# Edits at the interface of a two-helix minibinder and a putative pre-16S rRNA nuclease

## How the starting design sits

The target was a putative pre-16S rRNA nuclease from Candidatus Marinimicrobia, possibly only one domain of it. The starting design was a 67-residue minibinder. Every structure and every binding outcome described here was computed by a model; none was measured in a laboratory.

Target sequence: MDGRILAIDPGGRRVGLALTDPLRIIASPFKTLLINNEDDALKQILQVIVDQEVVEIVVGLPINNRREDSAQTTRVRAFIEKLKSVVTQPVHIIDESYSSVEAERMLHAMGKKVGDDKGALDRLAATVILEQFLAESRR

Starting binder sequence: SVEAKLRAAKKMLRYIIITIVLAKAAVQINVGPDTPEGKAQLTALAEQRQREIDRARDKIEELERQQ

Structure prediction before any mutation:
């Protein structure tokens, strides 16, 4: 049995979310959360997990091309550990380090076309995380 | 080097995935994702791009065996 996967693009003030359907056939942009602090982010994410009956979670991890942790990488790793401590669902990590500048520019341009420039890009980025997880987990 | 080839293959896989997400967003703008036509286009896109994903993933796995 499958069940919905939630992908999280953790950021500063905005967190992008994407969801699959229960059969994991389609990954779609879902929502952008506006965050006051990390505890607020966890609270809102927990509510989404309950409301959408999420059974697996995937988080994007922004590692630079040198594969070294930045301050952002460190904060995201700490966020992932705290998330794992408060959820029962498996939490997976997707390495975001392999994007080209051209690909990122195309994503940014599409975010402006789809909707709210600030929120739409975040939702598209979360969708990329989710699609990558599906691609890596299928055989 | 094998490491350089592996990085390039991972970049290619991510590029393919980004183009899929972009193509899906374009369908949403032009047709609407909740219409029968939109759903059909999204399904066809996913099936077509899956072969590209599988090929790129096989390349990554081959290179990882060489490390």
């Amino acid at each position: 049995m499958d069940g919905r996967i939630l992908a999280i693009d953790p950021g500063g003030r905005r967190v992008g979310l994407a969801l699959t359907d229960p059969l994991r056939i389609i990954a779609s942009p879902f929502k952008t959360l506006l965050i006051n602090n990390e505890d607020d982010a966890l609270k809102q994410i927990l509510q989404v997990i309950v409301d959408q009956e999420v059974v697996e979670i995937v988080v994007g991890l922004p590692i630079n091309n040198r594969r070294e942790d930045s301050a952002q990488t460190t904060r995201v790793r700490a966020f992932i550990e705290k998330l794992k401590s408060v959820v029962t669902q498996p939490v997976h990590i997707i390495d975001e380090s392999y994007s080209s500048v051209e690909a990122e520019r195309m994503l940014h341009a599409m975010g402006k076309k789809v909707g709210d420039d600030k929120g739409a890009l975040d939702r598209l980025a979360a969708t990329v995380i989710l699609e990558q997880f599906l691609a890596e987990s299928r055989r | 080097s094998v490491e350089a080839k592996l990085r390039a293959a991972k970049k290619m896989l991510r590029y393919i995935i980004i183009t899929i997400v972009l193509a899906k967003a374009a369908v949403q703008i032009n047709v609407g994702p909740d219409t029968p036509e939109g759903k059909a286009q999204l399904t066809a896109l996913a099936e077509q791009r899956q072969r590209e994903i599988d090929r790129a993933r096989d390349k990554i796995e081959e290179l990882e065996r060489q490390q």

Helix 1 of the binder carried most of the modelled interface. Near its start, Arg7, Lys10 and Lys11 lay against the target's Tyr98, and Arg14 reached the target's Glu96, Ser99 and Gln132. Further along, Ile17, Ile18, Val21, Leu22, Ala25 and Ile29 ran over target helices, meeting residues such as Leu107, Met110 and Val128. Helix 2 added a smaller patch at the target's C-terminal end, where Ile53 touched Ala135, Arg57 lay near Glu136 and Arg139, and Glu61 paired with Arg139.

## Helix 1 and the C-terminal patch

The first step made the edit Ile18Lys. In the starting design, Ile18 sat in the middle of helix 1 against the target's Ala103, Leu107 and Val128. Computed binding went down by a large margin, and the starting design remained the current lead. The model could not place Lys18 reliably; a likely reason is that a charged side chain is poorly suited to such a greasy spot.

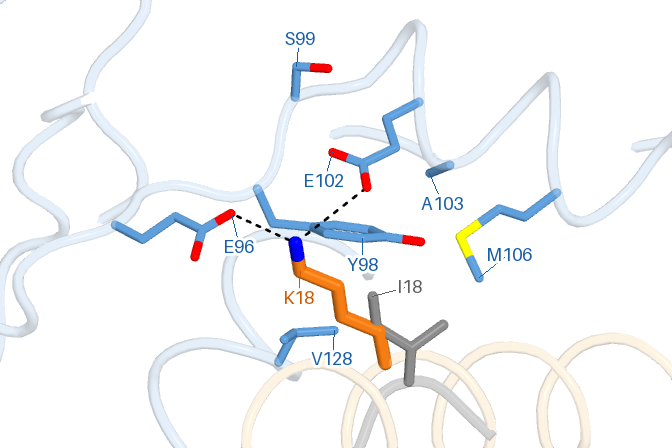
Close-up of Ile18Lys near the target's Ala103, Met106 and Val128, with the old side chain in gray, the new one in orange and the target's residues in blue. Throughout, dashed lines are the polar contacts of just the one model drawn; the description keeps to bonds found in a majority of the models.

The next step turned to helix 2 with Arg57Phe. Arg57 hydrogen-bonded to the backbone of the target's Ala135 and lay against Glu136 and Arg139, the latter carrying the same charge. Predicted affinity increased, and the edit was carried forward. Phe57 rested on Ala135, Glu136 and Arg139, while the binder's Asp54 gained a salt bridge with Arg139. Removing a positive charge from beside Arg139 probably helped.

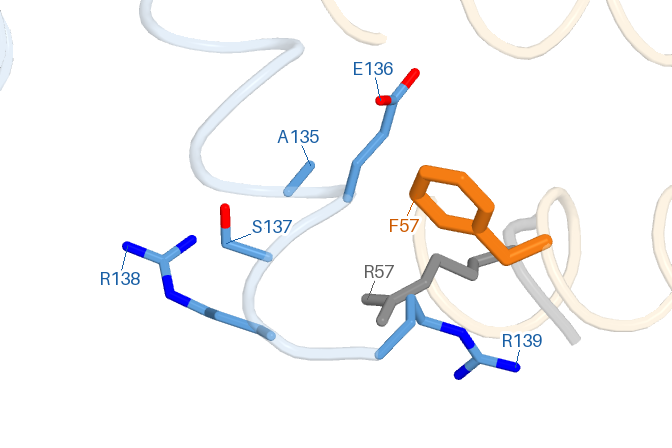
Close-up of Arg57Phe beside the target's Ala135, Glu136 and Arg139.

Two edits were then made together, Arg14Asn and Leu22Ala. Arg14 touched the target's Glu96, Tyr98 and Ser99, with a hydrogen bond to Ser99; Leu22 lay against Met106, Leu107 and Met110. The pair was predicted to destabilize the complex, so the current lead stayed. Asn14 kept only Tyr98 and Ser99, and Ala22 only Met110. Both side chains became shorter, which may explain the loss, but the step cannot say which mattered more.

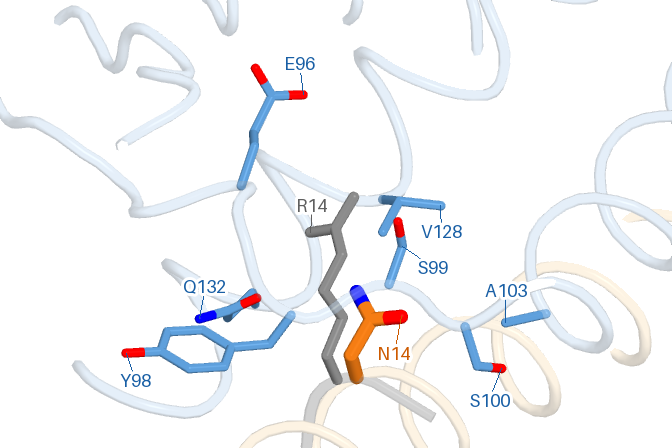
Close-up of Arg14Asn near the target's Glu96, Tyr98 and Ser99.

The following step made Phe57Asp, replacing the aromatic ring over Ala135, Glu136 and Arg139 of the target. Predicted affinity decreased sharply, and Phe57 was kept. Asp57 touched only Arg139, and the salt bridges from the binder's Asp54 and Asp58 to that arginine disappeared. A small acid could not replace the ring's nonpolar surface, and it also brought a negative charge near Glu136.

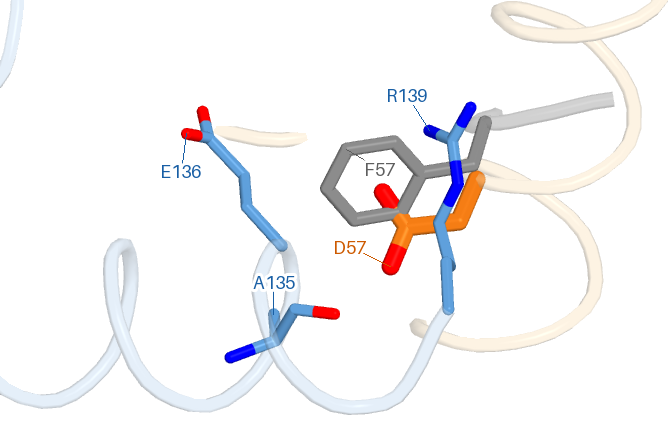
Close-up of Phe57Asp beside the target's Ala135, Glu136 and Arg139.

## The middle of helix 1

Leu22Phe and Ile29Tyr came next as a pair. Leu22 met the target's Met106, Leu107 and Met110, and Ile29 met Lys113 and Val114. Computed binding went down, leaving the current lead in place. Phe22 held Met106 and Met110 but not Leu107, and Tyr29 found no lasting partner on the target. The larger rings perhaps fitted less well than the original side chains, although the two effects were not separated.

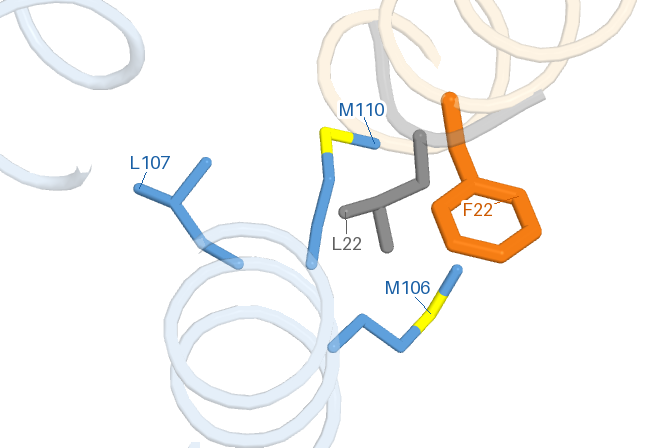
Close-up of Leu22Phe near the target's Met106, Leu107 and Met110.

One helical turn away, the edit Val21Ser replaced a side chain resting on the target's Thr127, Val128 and Glu131. It was predicted to destabilize the complex strongly, and was not kept. Ser21 touched only Val128, and contacts from the binder's Arg7 to Tyr98 and from Ile29 to Lys113 were lost as well. Serine is smaller and more polar than valine, so it offers less to a nonpolar neighbor.

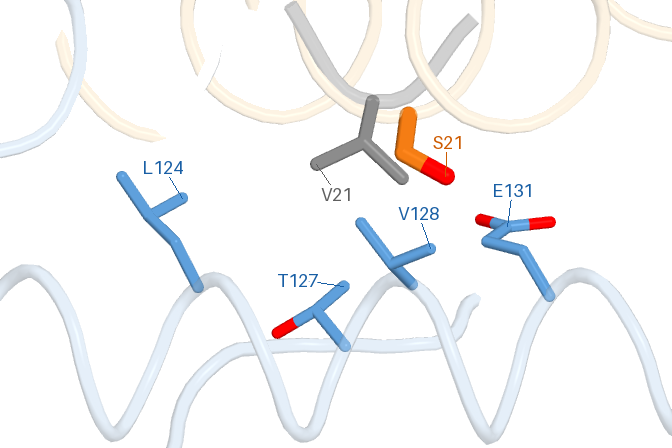
Close-up of Val21Ser near the target's Thr127, Val128 and Glu131.

Position 18 was then revisited with Ile18Thr, together with Gln50Arg in helix 2. In this lead, Ile18 lay on the target's Leu107 and Val128, while Gln50 made only marginal contact with Arg138. The pair raised the predicted affinity and became the current lead. Thr18 touched Ala103 and Leu107, and the binder's Arg14 now reached Val128 while giving up some contact with Glu96 and Ser99. Arg50 had no stable contact. Nothing here clearly explains the gain, and it cannot be assigned to either edit, but uncharged threonine evidently could be accommodated where lysine had not been.

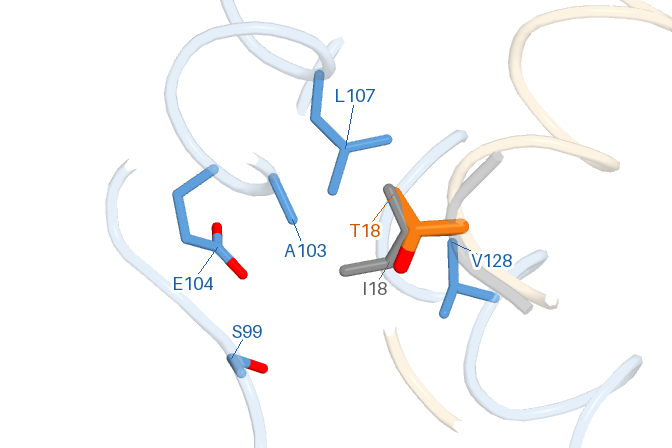
Close-up of Ile18Thr near the target's Ala103, Leu107 and Val128.

## The patch around Ala135 and Arg139

Phe57Asp was tried again on the new lead, where Phe57 still covered the target's Ala135, Glu136 and Arg139. Once more computed binding went down by a large margin, and phenylalanine stayed. This time Asp57 did form a salt bridge with Arg139, yet contact with Ala135 and Glu136 was gone. One favorable charge pair apparently did not repay the lost nonpolar cover.

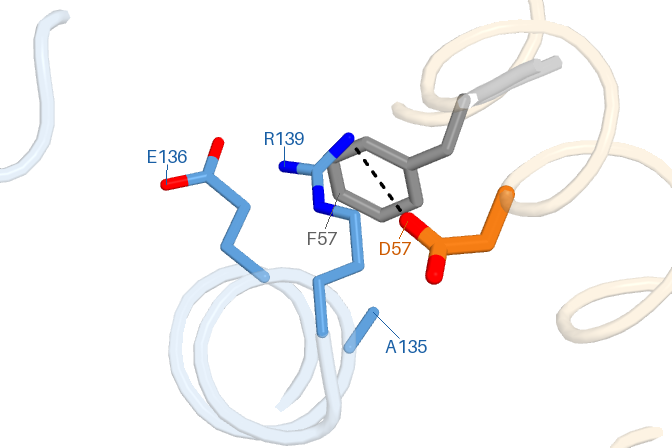
Close-up of Phe57Asp, on the later lead, beside the target's Ala135, Glu136 and Arg139.

A milder edit at the same place, Phe57Ile, kept a nonpolar side chain but removed the ring over Ala135, Glu136 and Arg139. Predicted affinity decreased, and the current lead was unchanged. Ile57 held Ala135 and Arg139 but not Glu136, and the neighboring Ile53 came away from Ala135. The smaller side chain probably covered less of the patch.

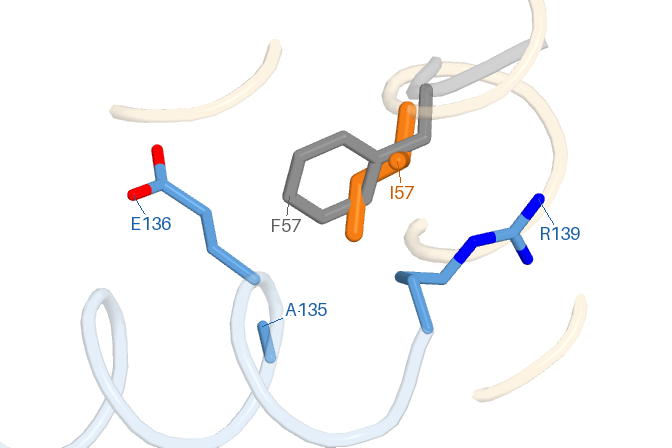
Close-up of Phe57Ile beside the target's Ala135, Glu136 and Arg139.

Farther along helix 2, Glu61Lys reversed the charge of a residue that formed a salt bridge with the target's Arg139. The edit was predicted to destabilize the complex and was dropped. Lys61 hardly met Arg139, and the binder's Asp58 lost its own salt bridge there. Like charges repel, which is the simplest reading.

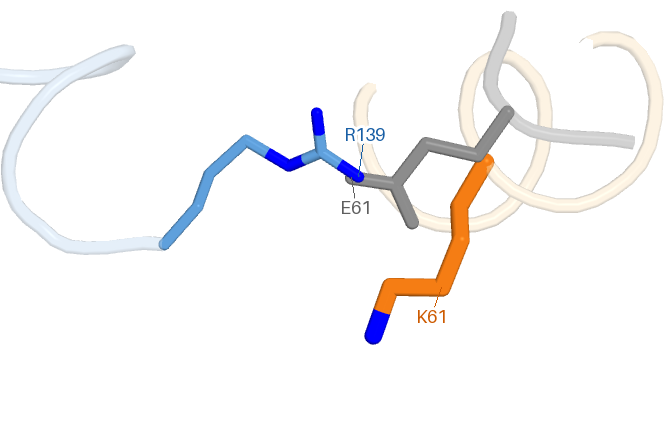
Close-up of Glu61Lys beside the target's Arg139.

## Val21 and the Thr127 to Glu131 stretch

Tyr15Arg and Val21Asn were made together. Tyr15 rested on the target's Met106, and Val21 on Thr127, Val128 and Glu131. Computed binding fell steeply, and neither edit was kept. The model gave no trustworthy placement for either new side chain. Both edits put polar groups against largely nonpolar surroundings, a plausible cause, but their shares remain unknown.

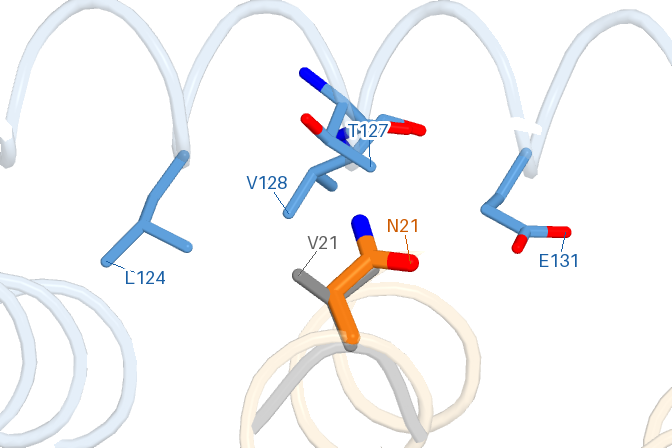
Close-up of Val21Asn laid onto the earlier design's pose, near the target's Thr127, Val128 and Glu131.

Val21Ala then tested a smaller side chain that was still nonpolar, against the same Thr127, Val128 and Glu131. Predicted affinity decreased, though not as severely as with serine on an earlier lead, and valine stayed. Ala21 touched only Val128, and contacts by the binder's Thr18, Ala25 and Ile29 with Leu107, Met110 and Lys113 were lost. Lost bulk is the likely reason.

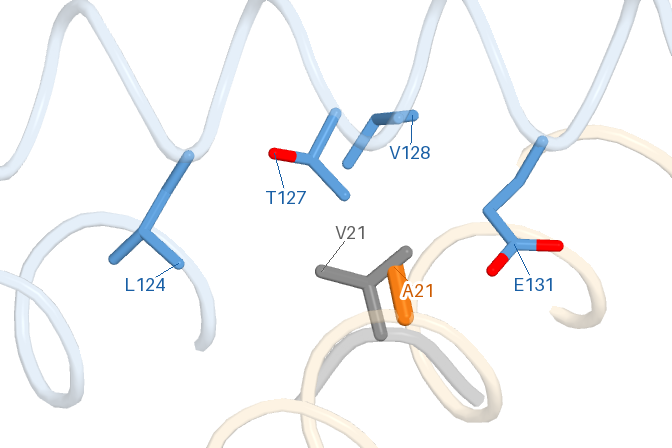
Close-up of Val21Ala near the target's Thr127, Val128 and Glu131.

## Helix 2 beside Glu131 and Ala135

The edit Ile53Gly removed a whole side chain that lay on the target's Ala135. It was predicted to stabilize the complex and became the current lead. Gly53 scarcely met Ala135, but the binder's Arg49 now touched Leu134 and Ala135 and hydrogen-bonded to the backbone of Arg139. Phe57 left Ala135 and Arg139, and Asp54 lost its salt bridge with Arg139. The smaller residue may have made room for Arg49. Glycine usually loosens a helix, so this result deserves caution.

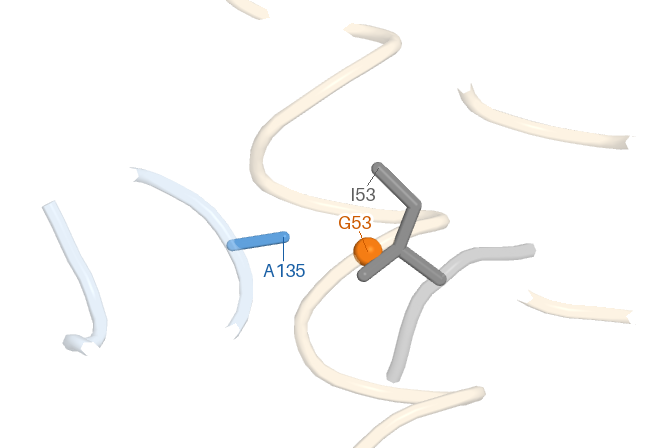
Close-up of Ile53Gly beside the target's Ala135.

Arg49 was the next residue changed, by Arg49Gln. Besides the contacts just described, it formed a salt bridge with the target's Glu131. Predicted affinity dropped sharply, and arginine was retained. Gln49 hydrogen-bonded to Glu131 but no longer met Leu134, Ala135 or the backbone of Arg139. Glutamine is shorter and uncharged, so it could not replace the salt bridge.

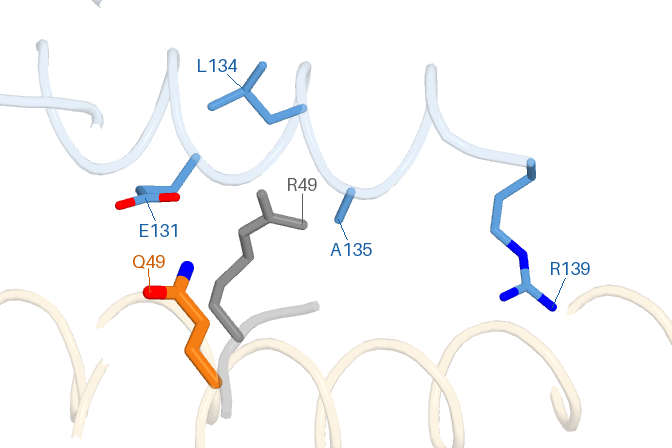
Close-up of Arg49Gln near the target's Glu131, Leu134, Ala135 and Arg139.

Arg49Met kept a long side chain at this spot but took away the charge that paired with Glu131 and the group that bonded to the backbone of Arg139. Again the complex was predicted to be strongly destabilized, and the current lead stood. Met49 only lay against Glu131. A nonpolar side chain is a poor partner for an acid, which fits the drop.

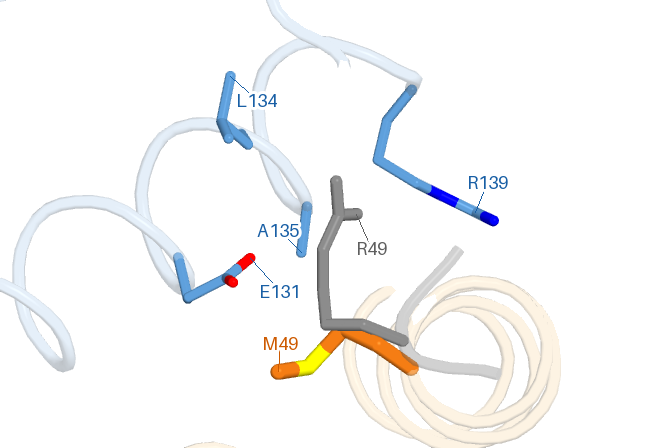
Close-up of Arg49Met near the target's Glu131, Leu134, Ala135 and Arg139.

Phe57Ile was then repeated on the lead with Gly53, where Phe57 touched the target's Glu136 and Arg138. Computed binding was essentially unchanged, so the edit was not carried forward. Ile57 met the same two residues. With Phe57 already off Ala135 in this lead, the ring perhaps had less to lose.

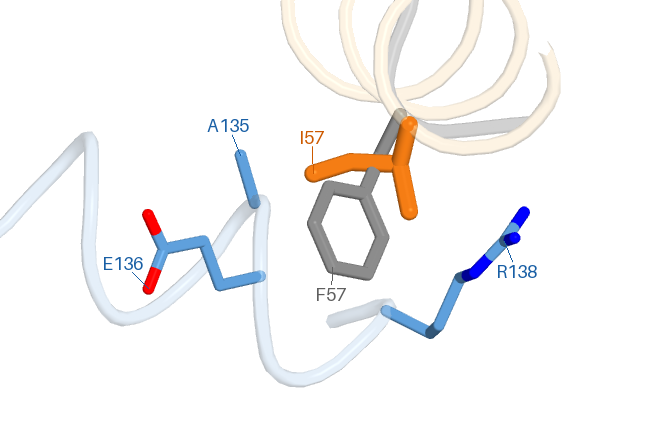
Close-up of Phe57Ile, on the lead with Gly53, near the target's Ala135, Glu136 and Arg138.

Arg49Asn and Phe57Leu were combined in the following step. Arg49 held Glu131, Leu134, Ala135 and the backbone of Arg139 on the target; Phe57 held Glu136 and Arg138. Together they lowered the predicted affinity, and the current lead remained. Asn49 kept a hydrogen bond to Glu131, while Leu57 reached Ala135, Glu136 and Arg139. The lost charge at position 49 is a probable contributor, but the effect of leucine was not isolated.

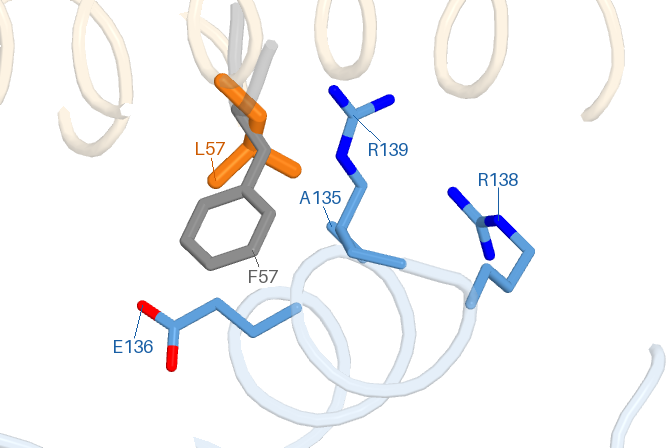
Close-up of Phe57Leu near the target's Ala135, Glu136, Arg138 and Arg139.

## Arg14 and the Glu96 to Ser99 loop

Phe57Leu appeared again, now with Arg14Gln. Arg14 formed a salt bridge with the target's Glu96, hydrogen bonds to Ser99 and Gln132, and contacts with Tyr98 and Val128; Phe57 was placed as before. Computed binding went down by a large margin, and neither edit was kept. Gln14 hydrogen-bonded to the backbone of Tyr98 and Ser99 but lost Glu96, Gln132 and Val128. Arg49 also lost its salt bridge with Glu131. Losing the charge opposite Glu96 probably hurt, though the edits were not tested apart here.

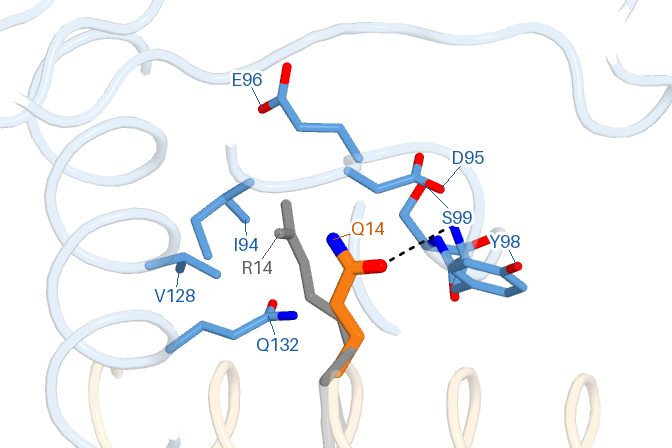
Close-up of Arg14Gln near the target's Glu96, Tyr98, Ser99, Val128 and Gln132.

Arg14Ile changed that position alone, replacing the same set of polar and charged contacts with a nonpolar side chain. It was predicted to destabilize the complex strongly, and the current lead was kept. Ile14 had no dependable modelled position. Isoleucine can neither pair with Glu96 nor hydrogen-bond to Ser99 and Gln132, which likely accounts for the fall.

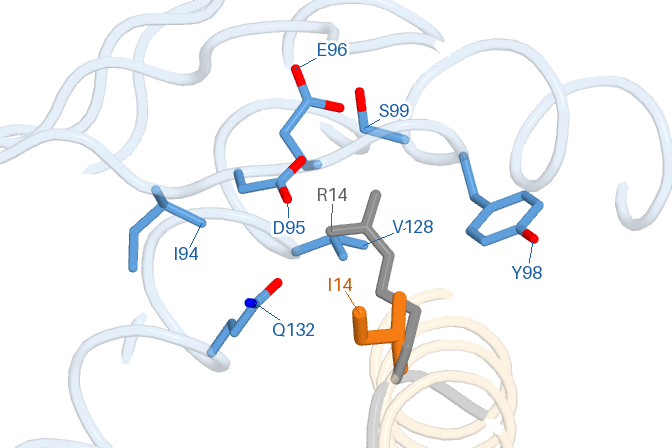
Close-up of Arg14Ile near the target's Glu96, Tyr98, Ser99, Val128 and Gln132.

## The final design

The overall best was the lead established by Ile53Gly. It differed from the starting design by Ile18Thr, Gln50Arg, Ile53Gly and Arg57Phe, and its computed binding was far stronger than the start's.

Final binder sequence: SVEAKLRAAKKMLRYIITTIVLAKAAVQINVGPDTPEGKAQLTALAEQRRREGDRAFDKIEELERQQ

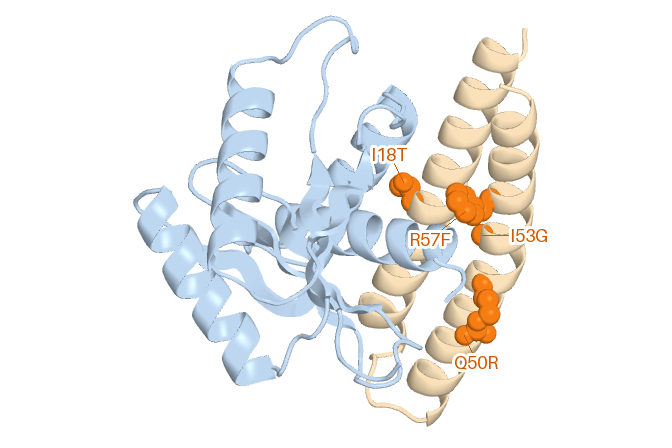
The whole final complex, with the target in pale blue, the binder in pale orange and the side chains that differ from the start as orange spheres.

## What this target wants from a binder

The predictions favored a nonpolar stripe along helix 1, bracketed by well-placed charges. Position 21 needed valine's bulk against Thr127, Val128 and Glu131: alanine and serine each lowered computed binding, and asparagine did so alongside another edit. Position 18 accepted threonine in a paired edit but not lysine. Leucine at 22 and isoleucine at 29 looked well suited, although their replacements were tested only in pairs.

Arginine was favored at position 14, facing Glu96, Ser99 and Gln132. Isoleucine alone failed to replace it in the model, and asparagine and glutamine fell short in paired edits. With glycine at 53, arginine was also favored at position 49, where it met Glu131 and the backbone of Arg139; glutamine and methionine were both much poorer in the predictions.

Near Arg138 and Arg139, the predictions favored acids such as Glu61 and disfavored lysine there. Position 57 called for a nonpolar side chain, since aspartate failed on two leads even when it paired with Arg139. Phenylalanine beat isoleucine while Ile53 was present, but the two were level once Gly53 was in place. The best choice at one position in helix 2 therefore depends on its neighbors, and is worth testing again whenever they change.